# Mutating a minibinder against a RusA family endodeoxyribonuclease

The surface covered by this binder centred on an exposed β-strand of the target that carried a prominent tryptophan. Around it lay a loop bearing histidine and phenylalanine, one face of a helix, and a stretch of loop near the N-terminus. The target was a RusA family crossover junction endodeoxyribonuclease from Sphingobacteriaceae, and the binder was a 71-residue miniprotein. All structures and outcomes here were computed, not measured.

Target sequence: MGSKIVTLKKVPNLDWAVALWGGKPVPTKQEKYKPLVGYQGIMQDGETEKIFDDLYIRNPDKDIVQEFEKKLGNFLRENITDEMPYKMPVEVILAFTINKKRFFDVDVDNLCKTVLDAMKGIVFDDDSQVVRLLALKDTHPFDTNGISIGVNKLEDVSKGWFNKVHLFYMDEKET

Starting binder: MKVFVSDPDGDEDDSVVLNVLAEGLTKEQVAEIAAHLINKFTDDDFIITVTDDDGEERYYVSGDTIEKLEK

A model of the two together, with the target as the first chain:
Amino acid sequence: MGSKIVTLKKVPNLDWAVALWGGKPVPTKQEKYKPLVGYQGIMQDGETEKIFDDLYIRNPDKDIVQEFEKKLGNFLRENITDEMPYKMPVEVILAFTINKKRFFDVDVDNLCKTVLDAMKGIVFDDDSQVVRLLALKDTHPFDTNGISIGVNKLEDVSKGWFNKVHLFYMDEKET
Amino acid sequence: MKVFVSDPDGDEDDSVVLNVLAEGLTKEQVAEIAAHLINKFTDDDFIITVTDDDGEERYYVSGDTIEKLEK
Repeated sequence: MGSKIVTLKKVPNLDWAVALWGGKPVPTKQEKYKPLVGYQGIMQDGETEKIFDDLYIRNPDKDIVQEFEKKLGNFLRENITDEMPYKMPVEVILAFTINKKRFFDVDVDNLCKTVLDAMKGIVFDDDSQVVRLLALKDTHPFDTNGISIGVNKLEDVSKGWFNKVHLFYMDEKET
Repeated sequence: MKVFVSDPDGDEDDSVVLNVLAEGLTKEQVAEIAAHLINKFTDDDFIITVTDDDGEERYYVSGDTIEKLEK
């Protein structure tokens, strides 16, 4: 048998990972209220004519977020390990796939909040345990939605996948 | 569905297992999503195996090309 050089993939070494692909997109929180749309007052002589642009209703997106968090939470509970919820620091990778129409209408940090809220009390106890977060927002050629979740336990916060990413370095020769 | 990723020349111990809740997606579409994600991190070829209660499908991935493998 001839020797062969095997090149390892540059995939993060994850302690645990799951994904939810297809279906409805990860929702984001919006303002608690939004302008009332399509409401009309009869103001003058029986003619319909004022759109009340200073009226507000409770934003139905709150209910959508709650339903998504329940669905994701149920899926997470089906996939926990005996060690979960984790009690130590963790690093988290969230890879979002967003349909092209919505891609520039959502912020990656708001998407993260929805997913981290759903993980709380299931994967780890509290968001304060997340010491490093990598979030990716991307599209897919066939325009689907999804979230891929990866988690690493950190017994030493200097270790883990992200510990080699630095904004600065110490320059010992430039004094 | 479960998605396994392996080295074409490696053994089963090199596989990565990802549990996927896939809604309205075929095994081929799941494999395409997985390949798109993995290709962000490697230039190497790999095999994707997608499994559910109905069976499994295997795909050889080389760059942008995905080919279903025959049993």

In the starting model, the binder's second strand paired with the target's strand, with binder Asn19, Leu21 and Glu23 making backbone hydrogen bonds along target Ala19 and Trp21. Binder Leu18, Val20, Leu25, Val30, Ile33 and Ala34 surrounded that tryptophan, and the binder's first helix ran along the target loop from Asp138 to Thr144. Each step below was compared with the parent, meaning the best design up to that point.

## Step 1: D7N

The mutation D7N left predicted affinity essentially unchanged. It removed a negative charge from a binder loop while preserving the side chain's shape, and neither Asp7 nor Asn7 had a lasting contact with the target. The starting design remained the parent.

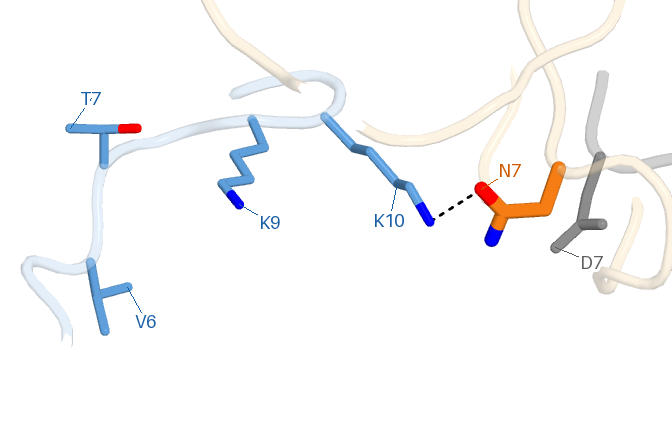
Binder mutation D7N is shown with the old side chain in gray, the new one in orange, and target Val6, Thr7, Lys9 and Lys10 in blue. These views use one predicted model apiece and draw its polar contacts as dashes; the discussion ignores those that don't recur across predictions.

## Step 2: L21K

L21K, in the binder's second strand, was predicted to boost binding. Like the leucine, the lysine made backbone hydrogen bonds with target Ala19 and Trp21 and lay against target Leu20 and Phe75. Lysine can stand in for leucine at an interface rim because its methylene chain supplies nonpolar surface while its charged tip reaches water.

The binder also shifted on the target. Binder His36 gained a hydrogen bond to target Asp138, and binder Leu25 lost contact with target Gly22. Since the mutated residue kept the same partners, the benefit may have come from this repositioning. The variant became the parent.

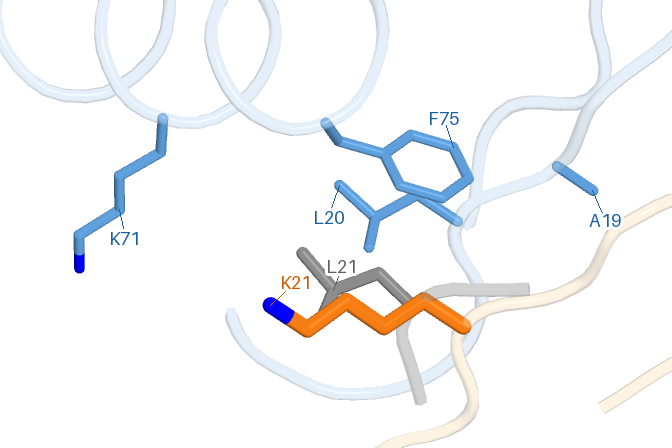
Binder mutation L21K is shown with target Ala19, Leu20, Lys71 and Phe75.

## Step 3: D45Q

With D45Q, the design performed about as well as its parent in silico. Asp45, in a binder loop, had only grazed target Lys10, and the neutral glutamine found no regular partner. Any attraction between those opposite charges apparently counted for little, and the mutation was not kept.

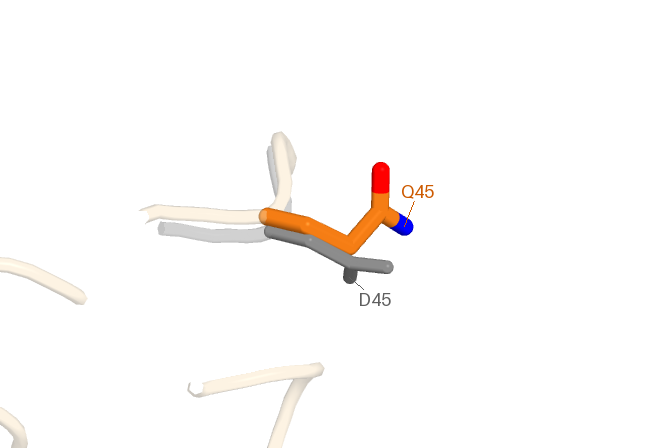
Binder mutation D45Q is shown with no target residue near enough to draw.

## Step 4: V5P and L18E

Predicted affinity decreased when V5P and L18E were made together. In the parent, binder Val5 in the first strand had no consistent target contact, while binder Leu18 in the second rested on target Ala17, Val18, Ala19 and Trp21. The variant could not be placed reliably on the target, so its contacts were unknown.

Either mutation could have been responsible. Proline lacks the backbone NH used in strand pairing and may have disturbed the binder's fold, while glutamate would have brought a charge onto a nonpolar patch. Both were discarded.

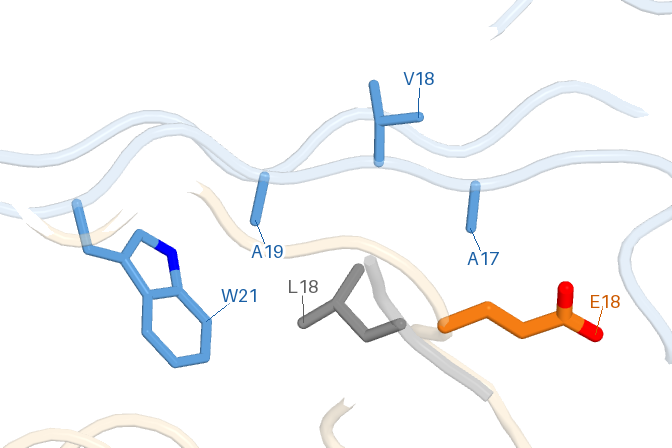
Binder mutation L18E is shown with target Ala17, Val18, Ala19 and Trp21.

## Step 5: V16L and I33M

V16L and I33M together produced a large predicted gain. On the binder's second strand, Val16 had lacked a stable partner, whereas the longer leucine reached target Leu14. In the first helix, binder Ile33 had touched target Trp21, His140 and Thr144. Methionine kept those neighbours and added target Thr97 and Phe142, although the earlier backbone hydrogen bond to His140 disappeared.

Methionine is unbranched and flexible, which plausibly let it fill the space between the target's tryptophan and aromatic loop. The added packing seems to have outweighed binder Leu18's loss of contact with target Ala17, Val18 and Ala19. Neither mutation was tested alone, so the credit belonged to the pair, and both were carried forward.

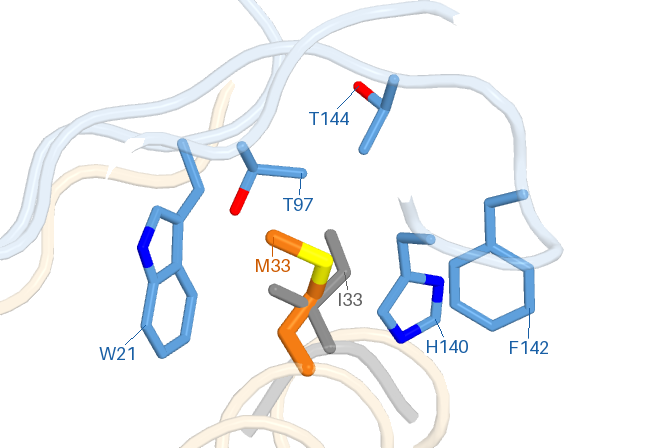
Binder mutation I33M is shown among target Trp21, Thr97, His140, Phe142 and Thr144.

## Step 6: E70P

E70P made no appreciable difference to predicted binding. The position lay in the binder's C-terminal tail, where neither glutamate nor proline engaged the target. Binder Phe41 lost its contact with target Leu134 at no evident cost, and the parent was retained.

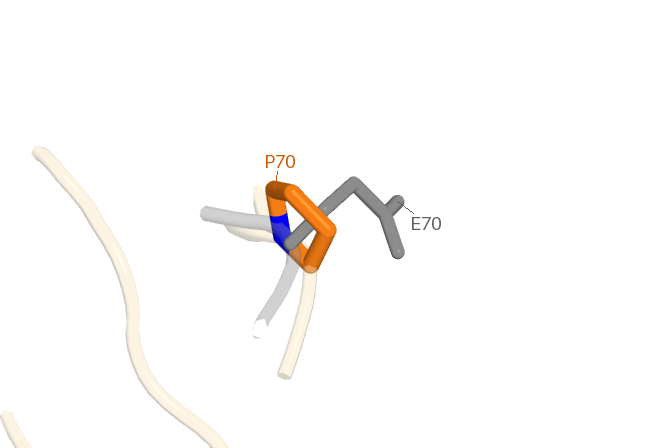
Binder mutation E70P is shown with no target residue within drawing range.

## Step 7: D14I, S15D and E32Q

The variant carrying D14I, S15D and E32Q outperformed the parent in silico. Binder Asp14 and Ser15, where a loop entered the second strand, had each brushed target Asn13. Afterwards, binder Ile14 had no persistent contact, while Asp15 lay against target Val11. In the helix, binder Gln32 kept the glutamate's backbone hydrogen bond to target His140 and its packing against target Phe142.

Elsewhere, binder Phe41 gained a backbone hydrogen bond with target Lys10, and binder Asp7 lost a salt bridge to that lysine. Binder Leu18 picked up contacts with target Ala17 and Trp21. A better fit along the target's N-terminal loop was one possible explanation, though no single mutation could be credited. All three passed into the new parent.

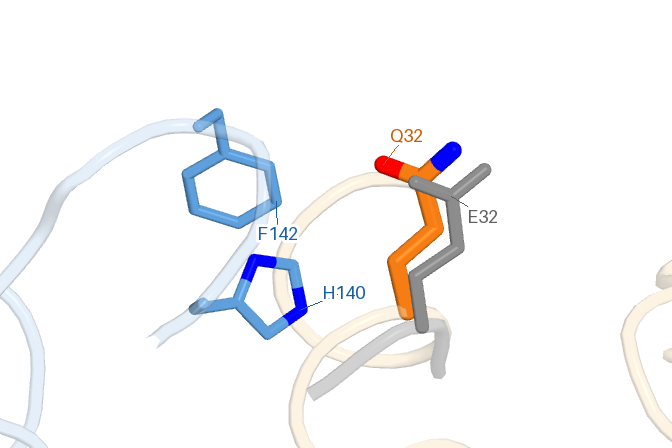
Binder mutation E32Q is shown beside target His140 and Phe142.

## Step 8: L18M and E28L

Combining L18M with E28L gave neither a predicted gain nor a loss. Binder Met18 held on to target Ala17 and Trp21 but gave up target Ala19, which binder Val20 now touched. Binder Asn19 also gained packing and a hydrogen bond with target Asn79. Position 28, in the binder's helix, stayed free of the target with either side chain. Methionine probably preserved the nonpolar character of the strand contact, but the rearrangement brought no net advantage and the parent stood.

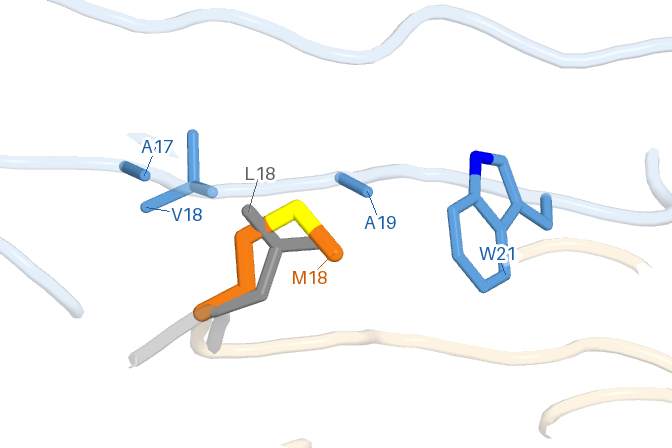
Binder mutation L18M is shown with target Ala17, Val18, Ala19 and Trp21.

## Step 9: H36T

H36T, in the binder's first helix, was level with the parent by the score. Binder His36 had hydrogen-bonded to target Asp138 and the backbone of Thr139 while leaning on His140. The shorter threonine both touched and hydrogen-bonded to target His140, and binder Leu18 gained contact with target Val18. One polar arrangement seems to have substituted for another. Histidine was retained.

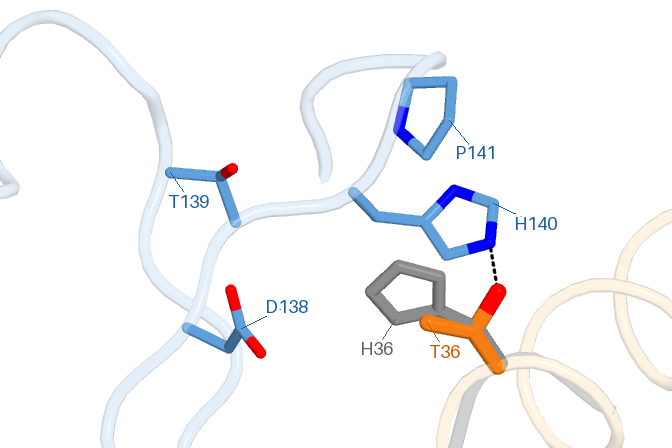
Binder mutation H36T is shown with target Asp138, Thr139, His140 and Pro141.

## Step 10: K71N

Predicted affinity held steady with K71N. This was the binder's last residue, and it formed no lasting target contact as lysine or asparagine, so its charge probably mattered little. The mutation was not adopted.

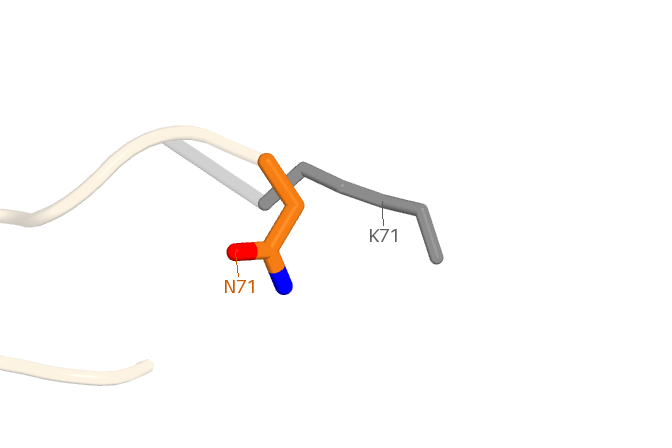
Binder mutation K71N is shown without target residues, as none lay close enough.

## Step 11: A22E and Q29K

A22E together with Q29K was predicted to diminish binding sharply. The contacts did not explain the drop. Binder position 22, on the second strand, only skimmed target Trp21 before and after, and binder Lys29 in the helix lay against target Phe142 as glutamine had. Binder Leu18 even gained contact with target Val18.

Both mutations put charges near aromatic side chains, where partial removal from water can be costly. That remained a conjecture, as did an effect on the binder's own fold. The parent was kept.

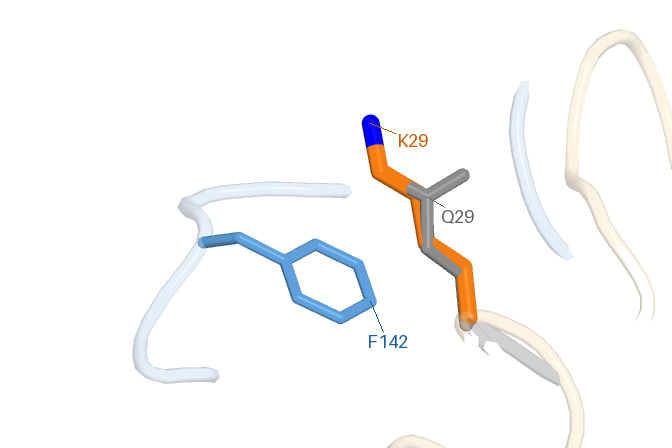
Binder mutation Q29K is shown next to target Phe142.

## Step 12: V30I and D43E

The design with V30I and D43E was inferior by the score. In the helix, binder Ile30 touched target Trp21 as valine had. In the following loop, binder Asp43 had formed a salt bridge with target Lys9, which glutamate did not maintain despite having the same charge. Also lost were binder Phe41's backbone hydrogen bond with target Lys10, binder Thr42's contact with target Val11, and binder Met33's contact with target Phe142, while binder Leu18 gained target Val18.

Each mutation added just one carbon. The longer acid may have unsettled the loop, or the isoleucine may have crowded the tryptophan. Neither was carried forward.

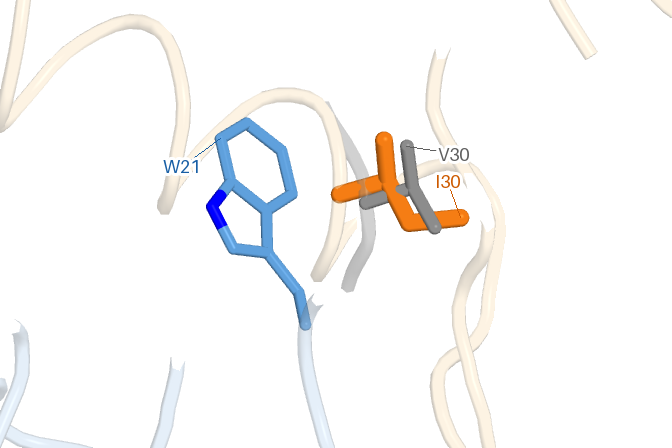
Binder mutation V30I is shown beside target Trp21.

## Step 13: I38V

I38V had little effect on predicted binding. Ile38, in the binder's first helix, had rested against target Val11, and the smaller valine scarcely reached it. That contact appeared dispensable, perhaps because other binder residues also covered target Val11. The parent kept its isoleucine.

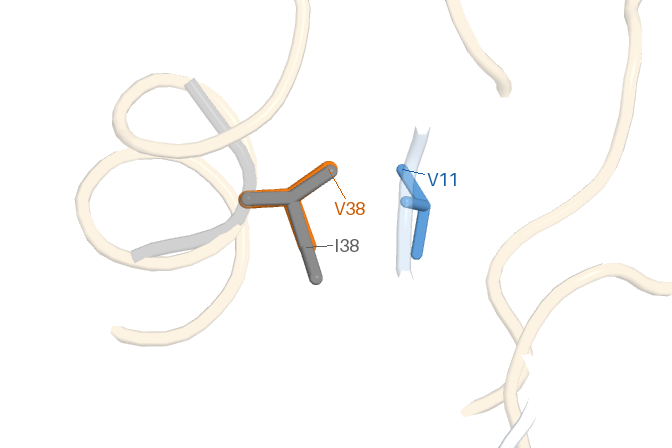
Binder mutation I38V is shown with target Val11.

## Step 14: V20K, E23K and L25Q

Introducing V20K, E23K and L25Q caused a large predicted loss. In the parent, binder Val20 on the second strand touched target Trp21, and binder Leu25 in the next loop covered target Trp21, Gly22 and Phe142. Between them, binder Glu23 paired with the backbone of target Trp21, lay against target Gly23 and formed a salt bridge with target Lys71.

The variant yielded no trustworthy bound arrangement, so any explanation rested on those earlier contacts. E23K would have set a positive charge opposite the target's lysine, while the other mutations made the tryptophan's surroundings more polar. Their effects could not be separated, and all three were dropped.

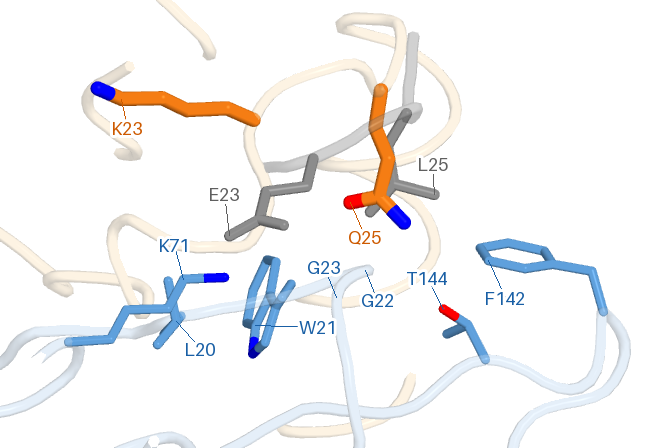
Binder mutations E23K and L25Q are shown with the variant laid onto the parent's pose, near target Trp21, Gly22, Gly23, Lys71 and Phe142.

## Step 15: L18M, E28L and E70P

L18M, E28L and E70P together roughly matched the parent in silico. As in step 8, binder Met18 kept target Ala17 and Trp21 while binder Val20 took over target Ala19, and binder Asn19 touched target Asn79. Binder positions 28 and 70 remained outside the interface. Changes that had been neutral in separate steps stayed neutral in combination, and the parent was unchanged.

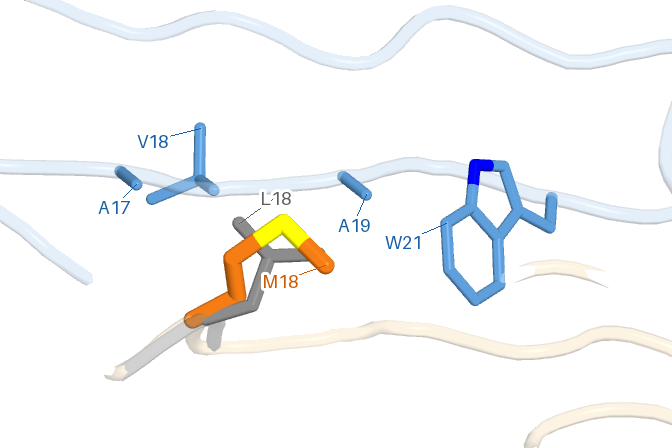
Binder mutation L18M is shown alongside target Ala17, Val18, Ala19 and Trp21.

## The final design

The best design was the parent established in step 7, carrying D14I, S15D, V16L, L21K, E32Q and I33M. It was far superior to the starting binder by the score, and its interface was predicted with confidence.

Final binder: MKVFVSDPDGDEDIDLVLNVKAEGLTKEQVAQMAAHLINKFTDDDFIITVTDDDGEERYYVSGDTIEKLEK

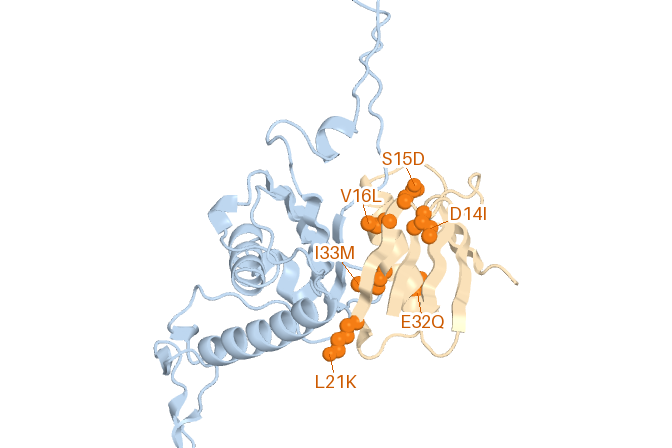
The whole final complex is shown with the target in pale blue, the binder in pale orange, and side chains that differ from the start as orange spheres.

## What this target wants from a binder

The predictions favored a binder strand whose backbone, at positions 19, 21 and 23, paired with target Ala17, Ala19 and Trp21. Along it, lysine was preferred to leucine at binder position 21, and glutamate at 23 complemented target Lys71. Target Trp21 was best served by nonpolar side chains at binder positions 18, 20, 25, 30, 33 and 34, with leucine or methionine acceptable at 18. The largest predicted gain came from pairing methionine at 33, which reached target Thr97 and Phe142, with leucine at 16, which reached target Leu14.

At the edges, the favored design offered a hydrogen-bonding side chain at binder position 36, Lys40 against target Asp138, Phe41 against target Pro12, Leu134 and Leu136, and Asp43 against target Lys9. Binder Ile14, Asp15 and Gln32 were favored as a group, while the mutations tried at binder positions 7, 28, 38, 45, 70 and 71 made little difference.

The predictions disfavored combinations that brought new charges near target Trp21 and Phe142, reversed the charge facing target Lys71, put proline in a binder strand, or enlarged binder Val30 and Asp43. Each of those warnings came from mutations made together, so it applied more firmly to the combination than to any one residue.